# A nanobody against a Campylobacterota toxin

A protein surface that mixes charged, polar and nonpolar groups poses a problem of compensation: a partner must repay each group for the water it displaces. Here that surface belonged to the toxin component of a Campylobacterota toxin-antitoxin system, and the partner was a nanobody (VHH).

Target sequence: MEKRVAHYNLQSIKDFISGGKYFITRTARVDYVNLGFDDDEVIEIIMSLVHQDLYKSMTTYSDNKIWQDVYHKRVNNLELYIKLQMTSEAIVISFKERT

Starting nanobody: QVQLQESGGGLVQAGGSLRLSCTTSGFKISNFNLSWFRQAPGEEREFVGAIRWSDGSTDYADSVKGRFTISRDNAKNTFYLQMNSLKTEDTAVYYCAKIFITRDPRDPENAKYWGQGTQVTVSS

A model of the two together, with the target as the first chain:
């Protein structure tokens, strides 16, 4: 399932990150380390997101009750694909270059 | 992993020239601001010059302006410091650095990754 509006409140995601209640998946971390970013830079980029950066929200392939919000963000020459989820904490699911 | 490695340092007579290279891996240099810094014994790291990701424009410290030139070769993932008209005051360890995205490349506190340094010694 897909929709063109955020499933999660972006400010709530940012508040969780500021409070240290977040984690980054191994896949996301591998991808952005290969782009030359460290964890601090990734957090700074996510904190810079605005509502207008939302591309879509989508359910996971394995569970249609789990929503993930996809943001597009241009940083320098990089067009980024950033997928976020929120449970009891914020989760960075993907952080990679758009193809 | 992000890595930077300086090379091309050495002993040179005043008035001479030297070209430093910074070979990088783990990122595309066209996507980041990149800087040269130097440190003489007992002193803080000093800005030498930078090249901007956006247009390849360069910026230099007043003490080296007109004598030093930064360039890059994106295909080799390498950027350079051409040093001409060298003075004894240019004697230092030279470092290349990858700068935090969106940060001022003049400030060494904005450098996340550094090379190990290469010694440049200018004799009179």
């Amino acid at each position: 399932m897909e929709k063109r509006v955020a499933h999660y409140n972006l400010q709530s995601i940012k508040d969780f990150i500021s409070g240290g209640k977040y984690f980054i998946t191994r896949t996301a971390r591998v991808d952005y380390v290969n782009l030359g970013f460290d964890d601090d830079e990734v957090i700074e980029i996510i904190m810079s997101l605005v509502h207008q950066d939302l591309y879509k929200s989508m359910t996971t392939y394995s569970d249609n009750k789990i929503w993930q919000d996809v943001y597009h963000k241009r940083v320098n020459n990089l067009e980024l694909y950033i997928k976020l989820q929120m449970t009891s904490e914020a989760i960075v699911i993907s952080f990679k270059e758009r193809t | 992993q992000v890595q930077l490695q300086e090379s091309g340092g050495g002993l040179v007579q005043a008035g001479g020239s030297l070209r430093l290279s910074c070979t990088t891996s783990g990122f595309k240099i066209s996507n980041f601001n990149l800087s040269w810094f130097r440190q003489a014994p007992g002193e803080e790291r000093e800005f030498v010059g930078a090249i901007r990701w956006s247009d390849g424009s360069t910026d230099y410290a007043d003490s080296v302006k007109g004598r030093f030139t930064i360039s890059r070769d994106n295909a080799k993932n390498t950027f350079y410091l051409q040093m001409n008209s060298l003075k004894t005051e240019d004697t230092a360890v030279y470092y290349c650095a990858k700068i935090f995205i969106t940060r001022d490349p003049r400030d060494p506190e904005n450098a996340k990754y550094w090379g190990q340094g290469t010694q440049v010694t200018v004799s009179s």

All structures and binding outcomes below were predicted by computer, and none was measured. Each round modified the parent, meaning the best design so far. Substituted residues always belong to the nanobody, and numbering runs sequentially along each chain, without an antibody scheme.

## Round 1

The substitutions p.Phe32Gln, p.Trp53Leu and p.Ile101Met altered the binding loops CDR1, CDR2 and CDR3, respectively. The starting design had no reliable placement on the toxin, so the old residues' partners were unknown. The variant ranked worse. It also lacked a dependable pose, leaving the decline unexplained.

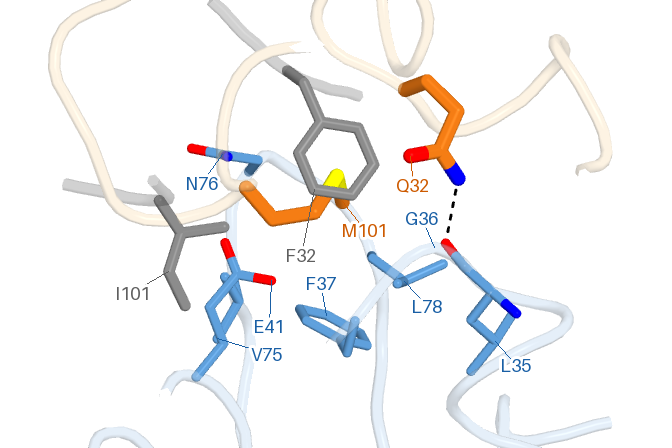
Substitutions p.Ile101Met and p.Phe32Gln, with old side chains gray, new ones orange and toxin residues, including Phe37 and Glu41, blue. The close-ups each come from a single predicted structure, whose polar contacts are dashed; the description keeps to bonds found in a majority of the models.

## Round 2

Next, p.Ser30Arg in CDR1 accompanied p.Ile101Pro, again at positions without known partners. Predicted affinity was lower. With no credible complex, the effects of the added charge and stiffer backbone could not be traced.

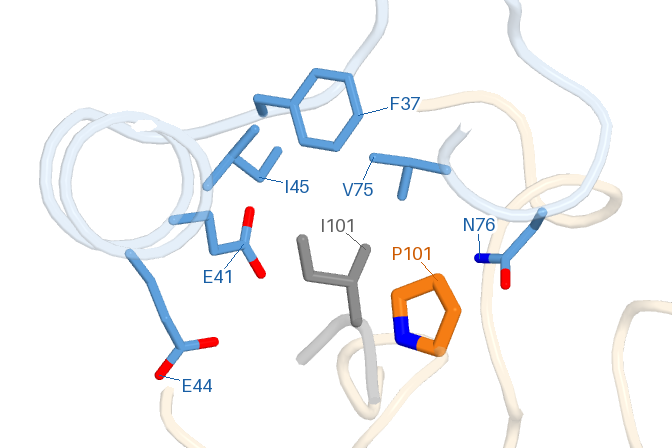
Substitution p.Ile101Pro with toxin Phe37, Glu41 and Val75.

## Round 3

Within CDR1, p.Lys28Thr removed a positive charge and p.Phe32His made a ring more polar; neither old residue had assignable contacts. This pair ranked worse, and its uncertain placement offered no explanation.

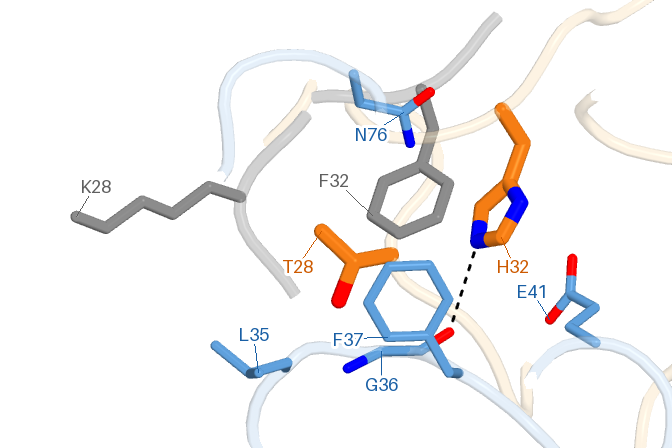
Substitutions p.Phe32His and p.Lys28Thr with toxin Leu35, Gly36 and Phe37.

## Round 4

Two side chains with unknown partners were shortened, by p.Asn31Ser in CDR1 and p.Tyr113Gly in CDR3. The result was lower predicted affinity, still without an interpretable interface.

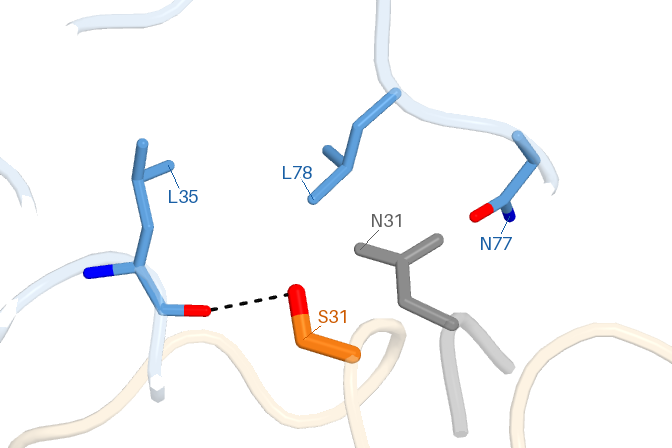
Substitution p.Asn31Ser with toxin Leu35, Asn77 and Leu78.

## Round 5

In CDR3, p.Phe100Arg exchanged a ring of undetermined contacts for a cation. The ranking was essentially unchanged, and the starting design remained the parent. Arg100 nevertheless formed salt bridges with toxin Asp38 and Asp40 and lay against Glu41. The charges matched, but that alone brought no clear advantage.

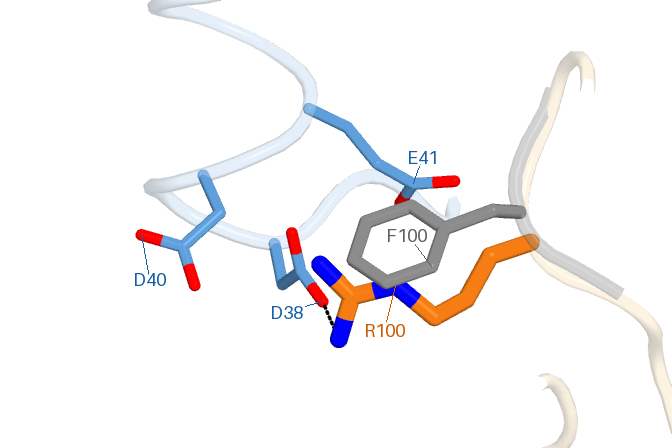
Substitution p.Phe100Arg with toxin Asp38, Asp40 and Glu41.

## Round 6

Three conservative substitutions, p.Trp53Phe, p.Ile101Leu and CDR3's p.Lys112Arg, were made in the still unplaced parent. The variant ranked better and became the new parent.

Phe53 rested against toxin loop residues Asn76 and Asn77. Leu101 touched toxin Phe37, Glu41, Glu44 and Ile45, with a backbone hydrogen bond to Glu41, while Arg112 formed salt bridges with Asp38 and Asp40. Nonpolar packing beside charge pairing probably helped, although no single substitution could be credited.

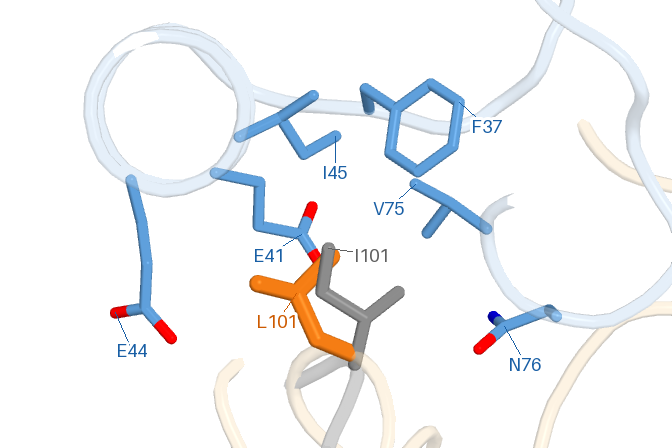
Substitution p.Ile101Leu with toxin Phe37, Glu41, Glu44 and Ile45.

## Round 7

CDR3 received p.Phe100Arg, p.Leu101Pro and p.Thr102Ser. Phe100 had lain against the toxin's helical Asp40, Glu41 and Glu44, Leu101 had covered the patch around Phe37, and Thr102 had grazed Asn76. Predicted affinity was higher, and all three were carried forward.

Arg100 paired with toxin Glu44, Pro101 contacted Phe37, Glu41 and Val75, and Ser102 made a backbone hydrogen bond to Asn76. A cation plausibly suited the acidic helix better than a phenyl ring, though its contribution was not isolated here.

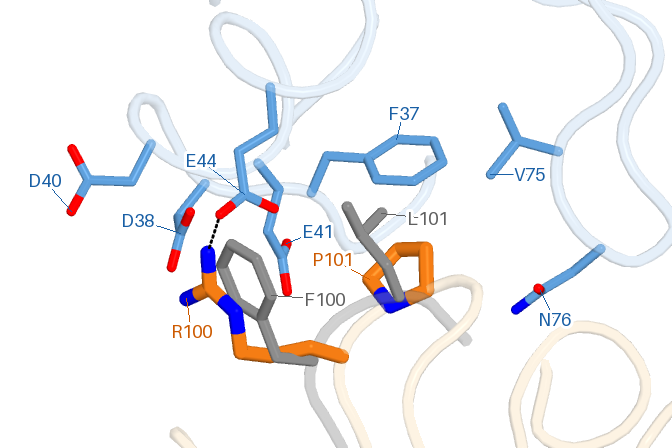
Substitutions p.Leu101Pro and p.Phe100Arg with toxin Phe37, Glu41, Glu44 and Val75.

## Round 8

The CDR2 substitution p.Arg52Pro came with p.Arg112Lys. Arg52 had no persistent partner, whereas Arg112 had bridged toxin Asp38 and Asp40. The combination ranked better and replaced the parent.

Pro52 likewise made no lasting contact, and Lys112 kept only the Asp38 bridge. Arg100 gained a bridge to Asp38, while Ser102 lost its bond to Asn76. These exchanges did not clearly explain the gain; proline may have favored a useful loop shape.

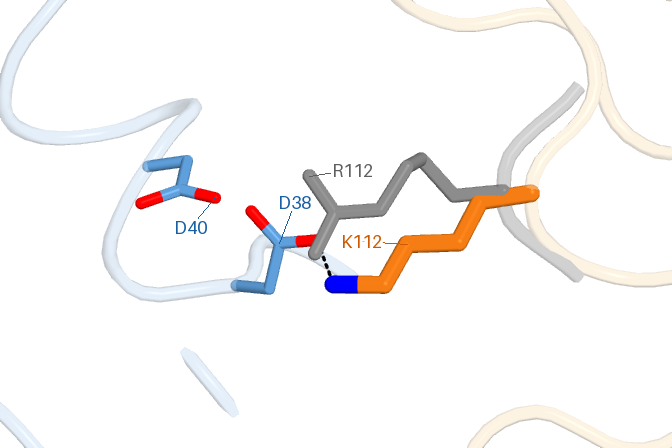
Substitution p.Arg112Lys with toxin Asp38 and Asp40.

## Round 9

In CDR1, p.Gly26Asp replaced a glycine that had brushed toxin Val33 through Gly36. Predicted affinity was far lower. Asp26 found no stable partner. Elsewhere, Arg100 switched from toxin Asp38 to Asp40, Phe32 reached Leu35, and Pro101 reached Ile45. The loop may have needed glycine's flexibility, or the acidic site may have repelled the added carboxylate.

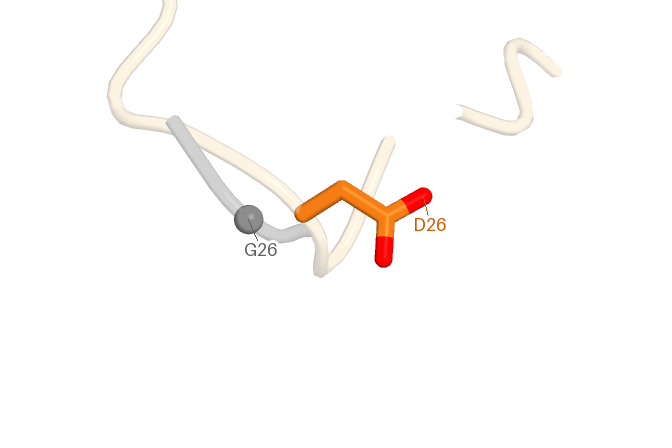
Substitution p.Gly26Asp, with no toxin residue near enough to draw.

## Round 10

This round combined p.Phe53Trp and p.Arg100Leu. Phe53 had engaged toxin Asn76 and Asn77, and Arg100 had paired with Asp38. The variant ranked far worse and could no longer be placed reliably. Loss of the salt bridge, the bulkier ring, or both could have been responsible.

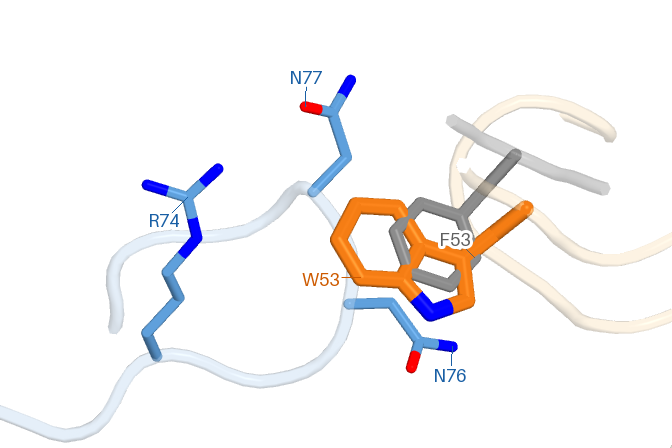
Substitution p.Phe53Trp with toxin Arg74, Asn76 and Asn77.

## Round 11

Alone, p.Pro101Ile restored the starting residue where proline had touched toxin Phe37, Glu41 and Val75. Predicted affinity was higher, making this variant the parent.

Ile101 kept those contacts and added a backbone hydrogen bond to Glu41. Proline lacks a backbone NH, so regaining that donor was a likely reason. Leucine had also made this bond, suggesting that round 7's accompanying substitutions may have offset its loss.

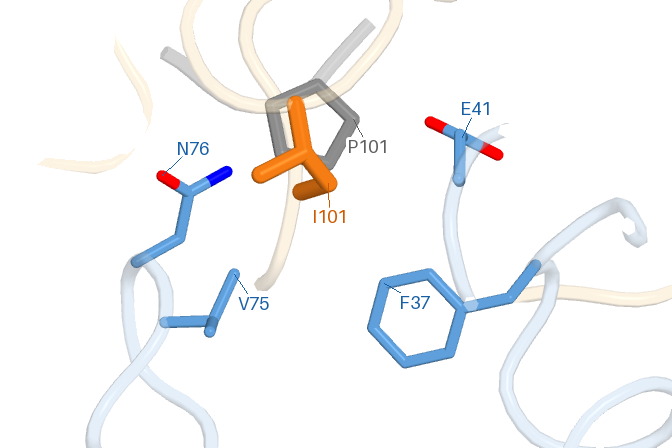
Substitution p.Pro101Ile with toxin Phe37, Glu41, Val75 and Asn76.

## Round 12

Each loop gained a hydroxyl group through p.Phe27Tyr, p.Phe53Thr and p.Arg100Tyr. On the toxin, Phe27 had skimmed Leu35 and Gly36, Phe53 had met Asn76 and Asn77, and Arg100 had engaged Asp38 and Glu41. The design ranked far worse. No trustworthy pose remained, perhaps because a charge pair and a packing ring disappeared together.

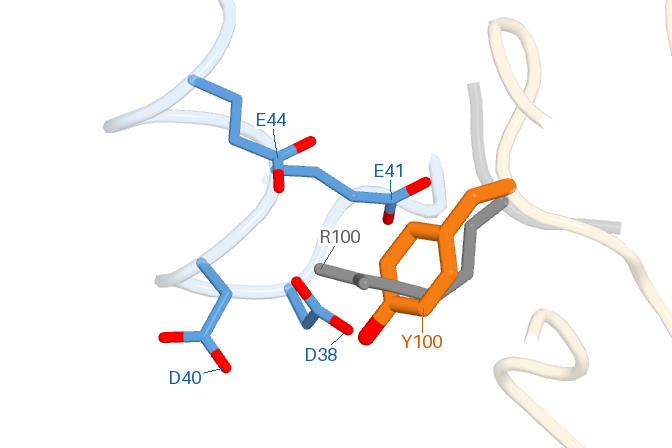
Substitution p.Arg100Tyr, overlaid on the parent's pose, with toxin Asp38, Asp40, Glu41 and Glu44.

## Round 13

The substitutions were p.Phe32Leu, p.Arg100Leu and p.Lys112Asp. Phe32 had covered toxin Gly36 and Phe37, while Arg100 and Lys112 had both paired with Asp38. Predicted affinity was much lower, and the binding geometry became uncertain. Removing two cations and introducing an anion probably turned attraction into repulsion, although the lost ring may also have mattered.

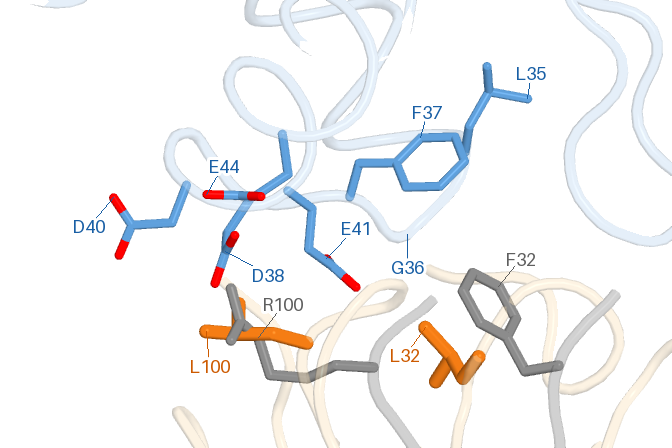
Substitutions p.Arg100Leu and p.Phe32Leu with toxin Gly36, Phe37, Asp38 and Glu41.

## Round 14

Here p.Phe53Trp, p.Arg100Phe and p.Ile101Pro were combined. The old residues had engaged the toxin's asparagine pair, Asp38 and the Phe37 patch, respectively. The variant ranked far worse.

Trp53 touched both asparagines and hydrogen-bonded to Asn76, Phe100 lay against Glu41, and Pro101 retained the packing without the backbone bond. Nanobody Ser30 also lost its bond to Asn77, and Lys112 its packing against Asp38. The surviving contacts apparently could not compensate for the missing salt bridge and backbone bonds.

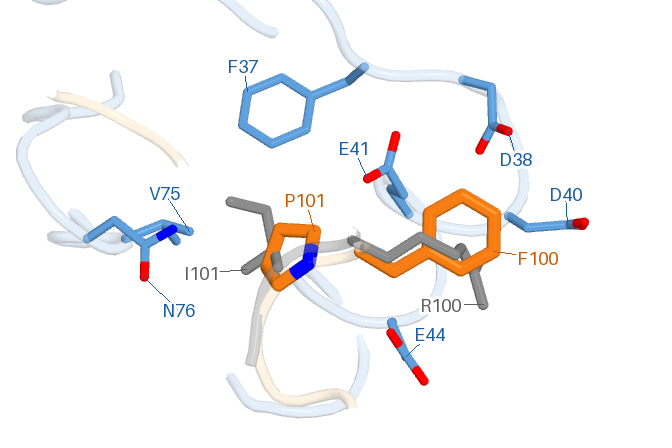
Substitutions p.Ile101Pro and p.Arg100Phe with toxin Phe37, Asp38, Glu41 and Val75.

## Round 15

The CDR1 substitution p.Ile29Ser joined p.Phe53Trp and p.Arg100Phe. Ile29 had no regular toxin partner, unlike Phe53 at the asparagines and Arg100 at Asp38. Much lower predicted affinity followed, with no convincing pose. Losing the cation was again a possible cause, and Ile29 might have supported its own loop.

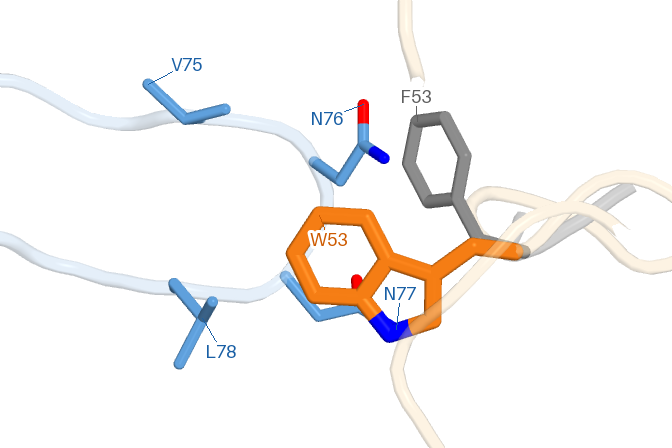
Substitution p.Phe53Trp, overlaid on the parent's pose, with toxin Val75 through Leu78.

## Round 16

The pair p.Phe53Ser and p.Arg103Gln replaced the ring lying on toxin Asn76 and a CDR3 cation paired with Glu44. It ranked far worse.

Ser53 preserved the Asn76 contact and the backbone bond to Asn77, but Gln103 had no consistent partner. Arg100 picked up Glu44 and stopped packing against Glu41. One arginine seemingly could not do the work of two, though serine's smaller surface was another possible cause.

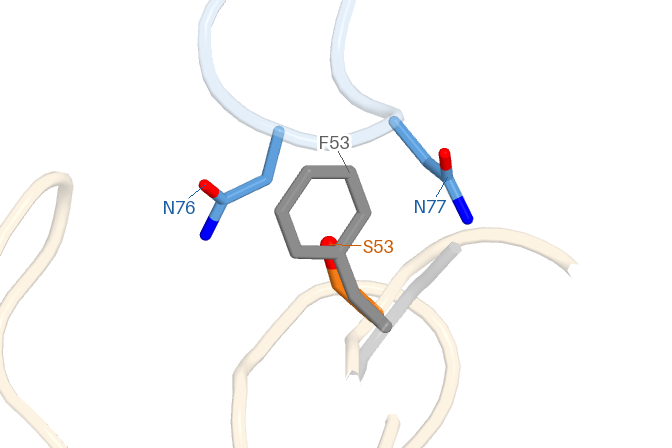
Substitution p.Phe53Ser with toxin Asn76 and Asn77.

## Round 17

All three loops changed with p.Asn31Met, p.Phe53Asn and p.Ile101Phe. Asn31 had touched toxin Leu78 and made a backbone bond to Asn76, Phe53 had met the asparagines, and Ile101 had contacted Phe37, Glu41 and Val75. Predicted affinity was far lower, and no new contacts could be assigned. Crowding at position 101 or a poorer fit to the asparagine loop may have contributed.

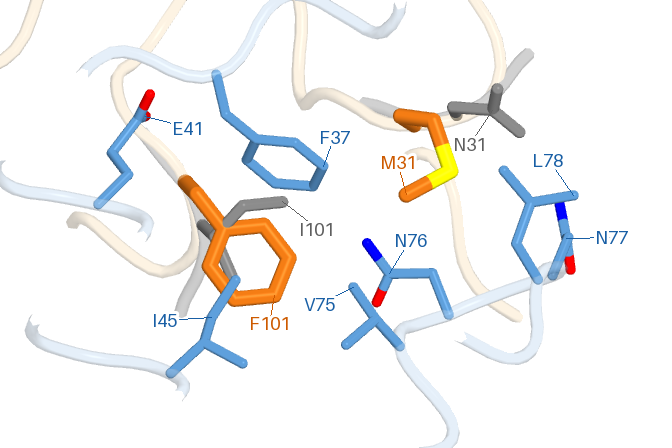
Substitutions p.Ile101Phe and p.Asn31Met with toxin Phe37, Val75, Asn76 and Leu78.

## Round 18

The single substitution p.Phe53Glu put a carboxylate where the ring had rested on toxin Asn76. The variant ranked far worse.

Glu53 touched both asparagines and kept the backbone bond to Asn77. Ile101 reached toxin Asn76, and Arg100 traded Glu41 packing for a Glu44 salt bridge. Contacts alone did not explain the drop. Plausibly, glutamate was costly to strip of water and brought negative charge toward an already acidic site.

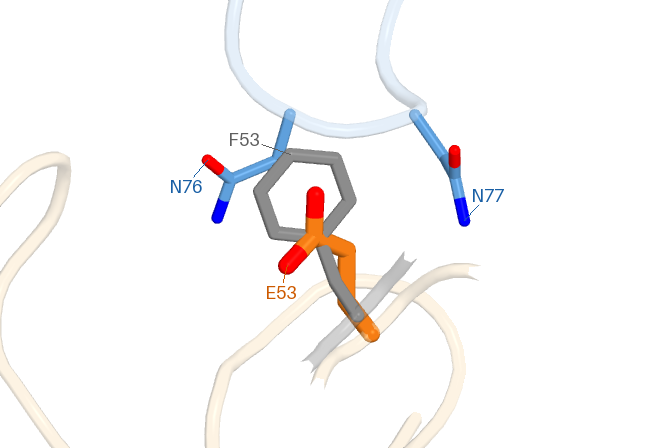
Substitution p.Phe53Glu with toxin Asn76 and Asn77.

## What the target favored

The best design came from round 11 and ranked far better than the start, differing from it by p.Arg52Pro, p.Trp53Phe, p.Phe100Arg and p.Thr102Ser. Its interface was predicted with moderate confidence.

Final nanobody: QVQLQESGGGLVQAGGSLRLSCTTSGFKISNFNLSWFRQAPGEEREFVGAIPFSDGSTDYADSVKGRFTISRDNAKNTFYLQMNSLKTEDTAVYYCAKIRISRDPRDPENAKYWGQGTQVTVSS

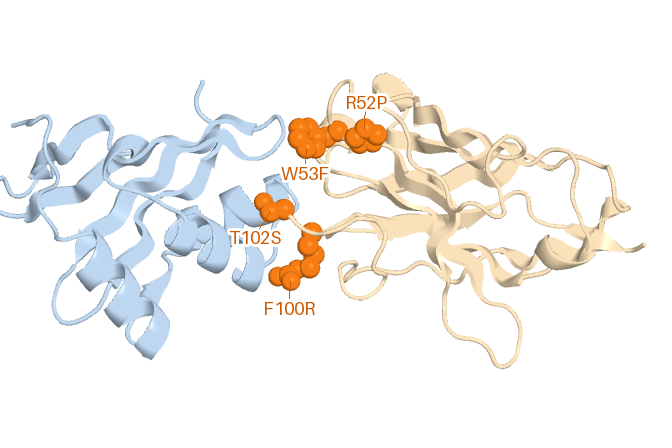
The final complex, with the toxin pale blue, the nanobody pale orange and side chains differing from the start as orange spheres.

The predictions favored a cationic CDR3 facing the toxin's acids, with Arg100 and Lys112 at Asp38 and Arg103 at Glu44. At position 101 they favored an aliphatic residue that could pack against toxin Phe37 and Val75 while offering a backbone NH to Glu41.

The toxin's Asn76 and Asn77 were held through backbone hydrogen bonds involving nanobody Ser30, Asn31 and Phe53. Phenylalanine was preferred at 53, although only glutamate was compared with it in isolation. Around toxin Gly36, nanobody Val2 and Phe32 supplied nonpolar packing, and Lys98 a hydrogen bond.

The predictions disfavored acidic residues at 26 and 53, and proline in place of Ile101. Every variant that gave up the charge of Arg100 or Arg103 also ranked far worse, though always alongside other substitutions.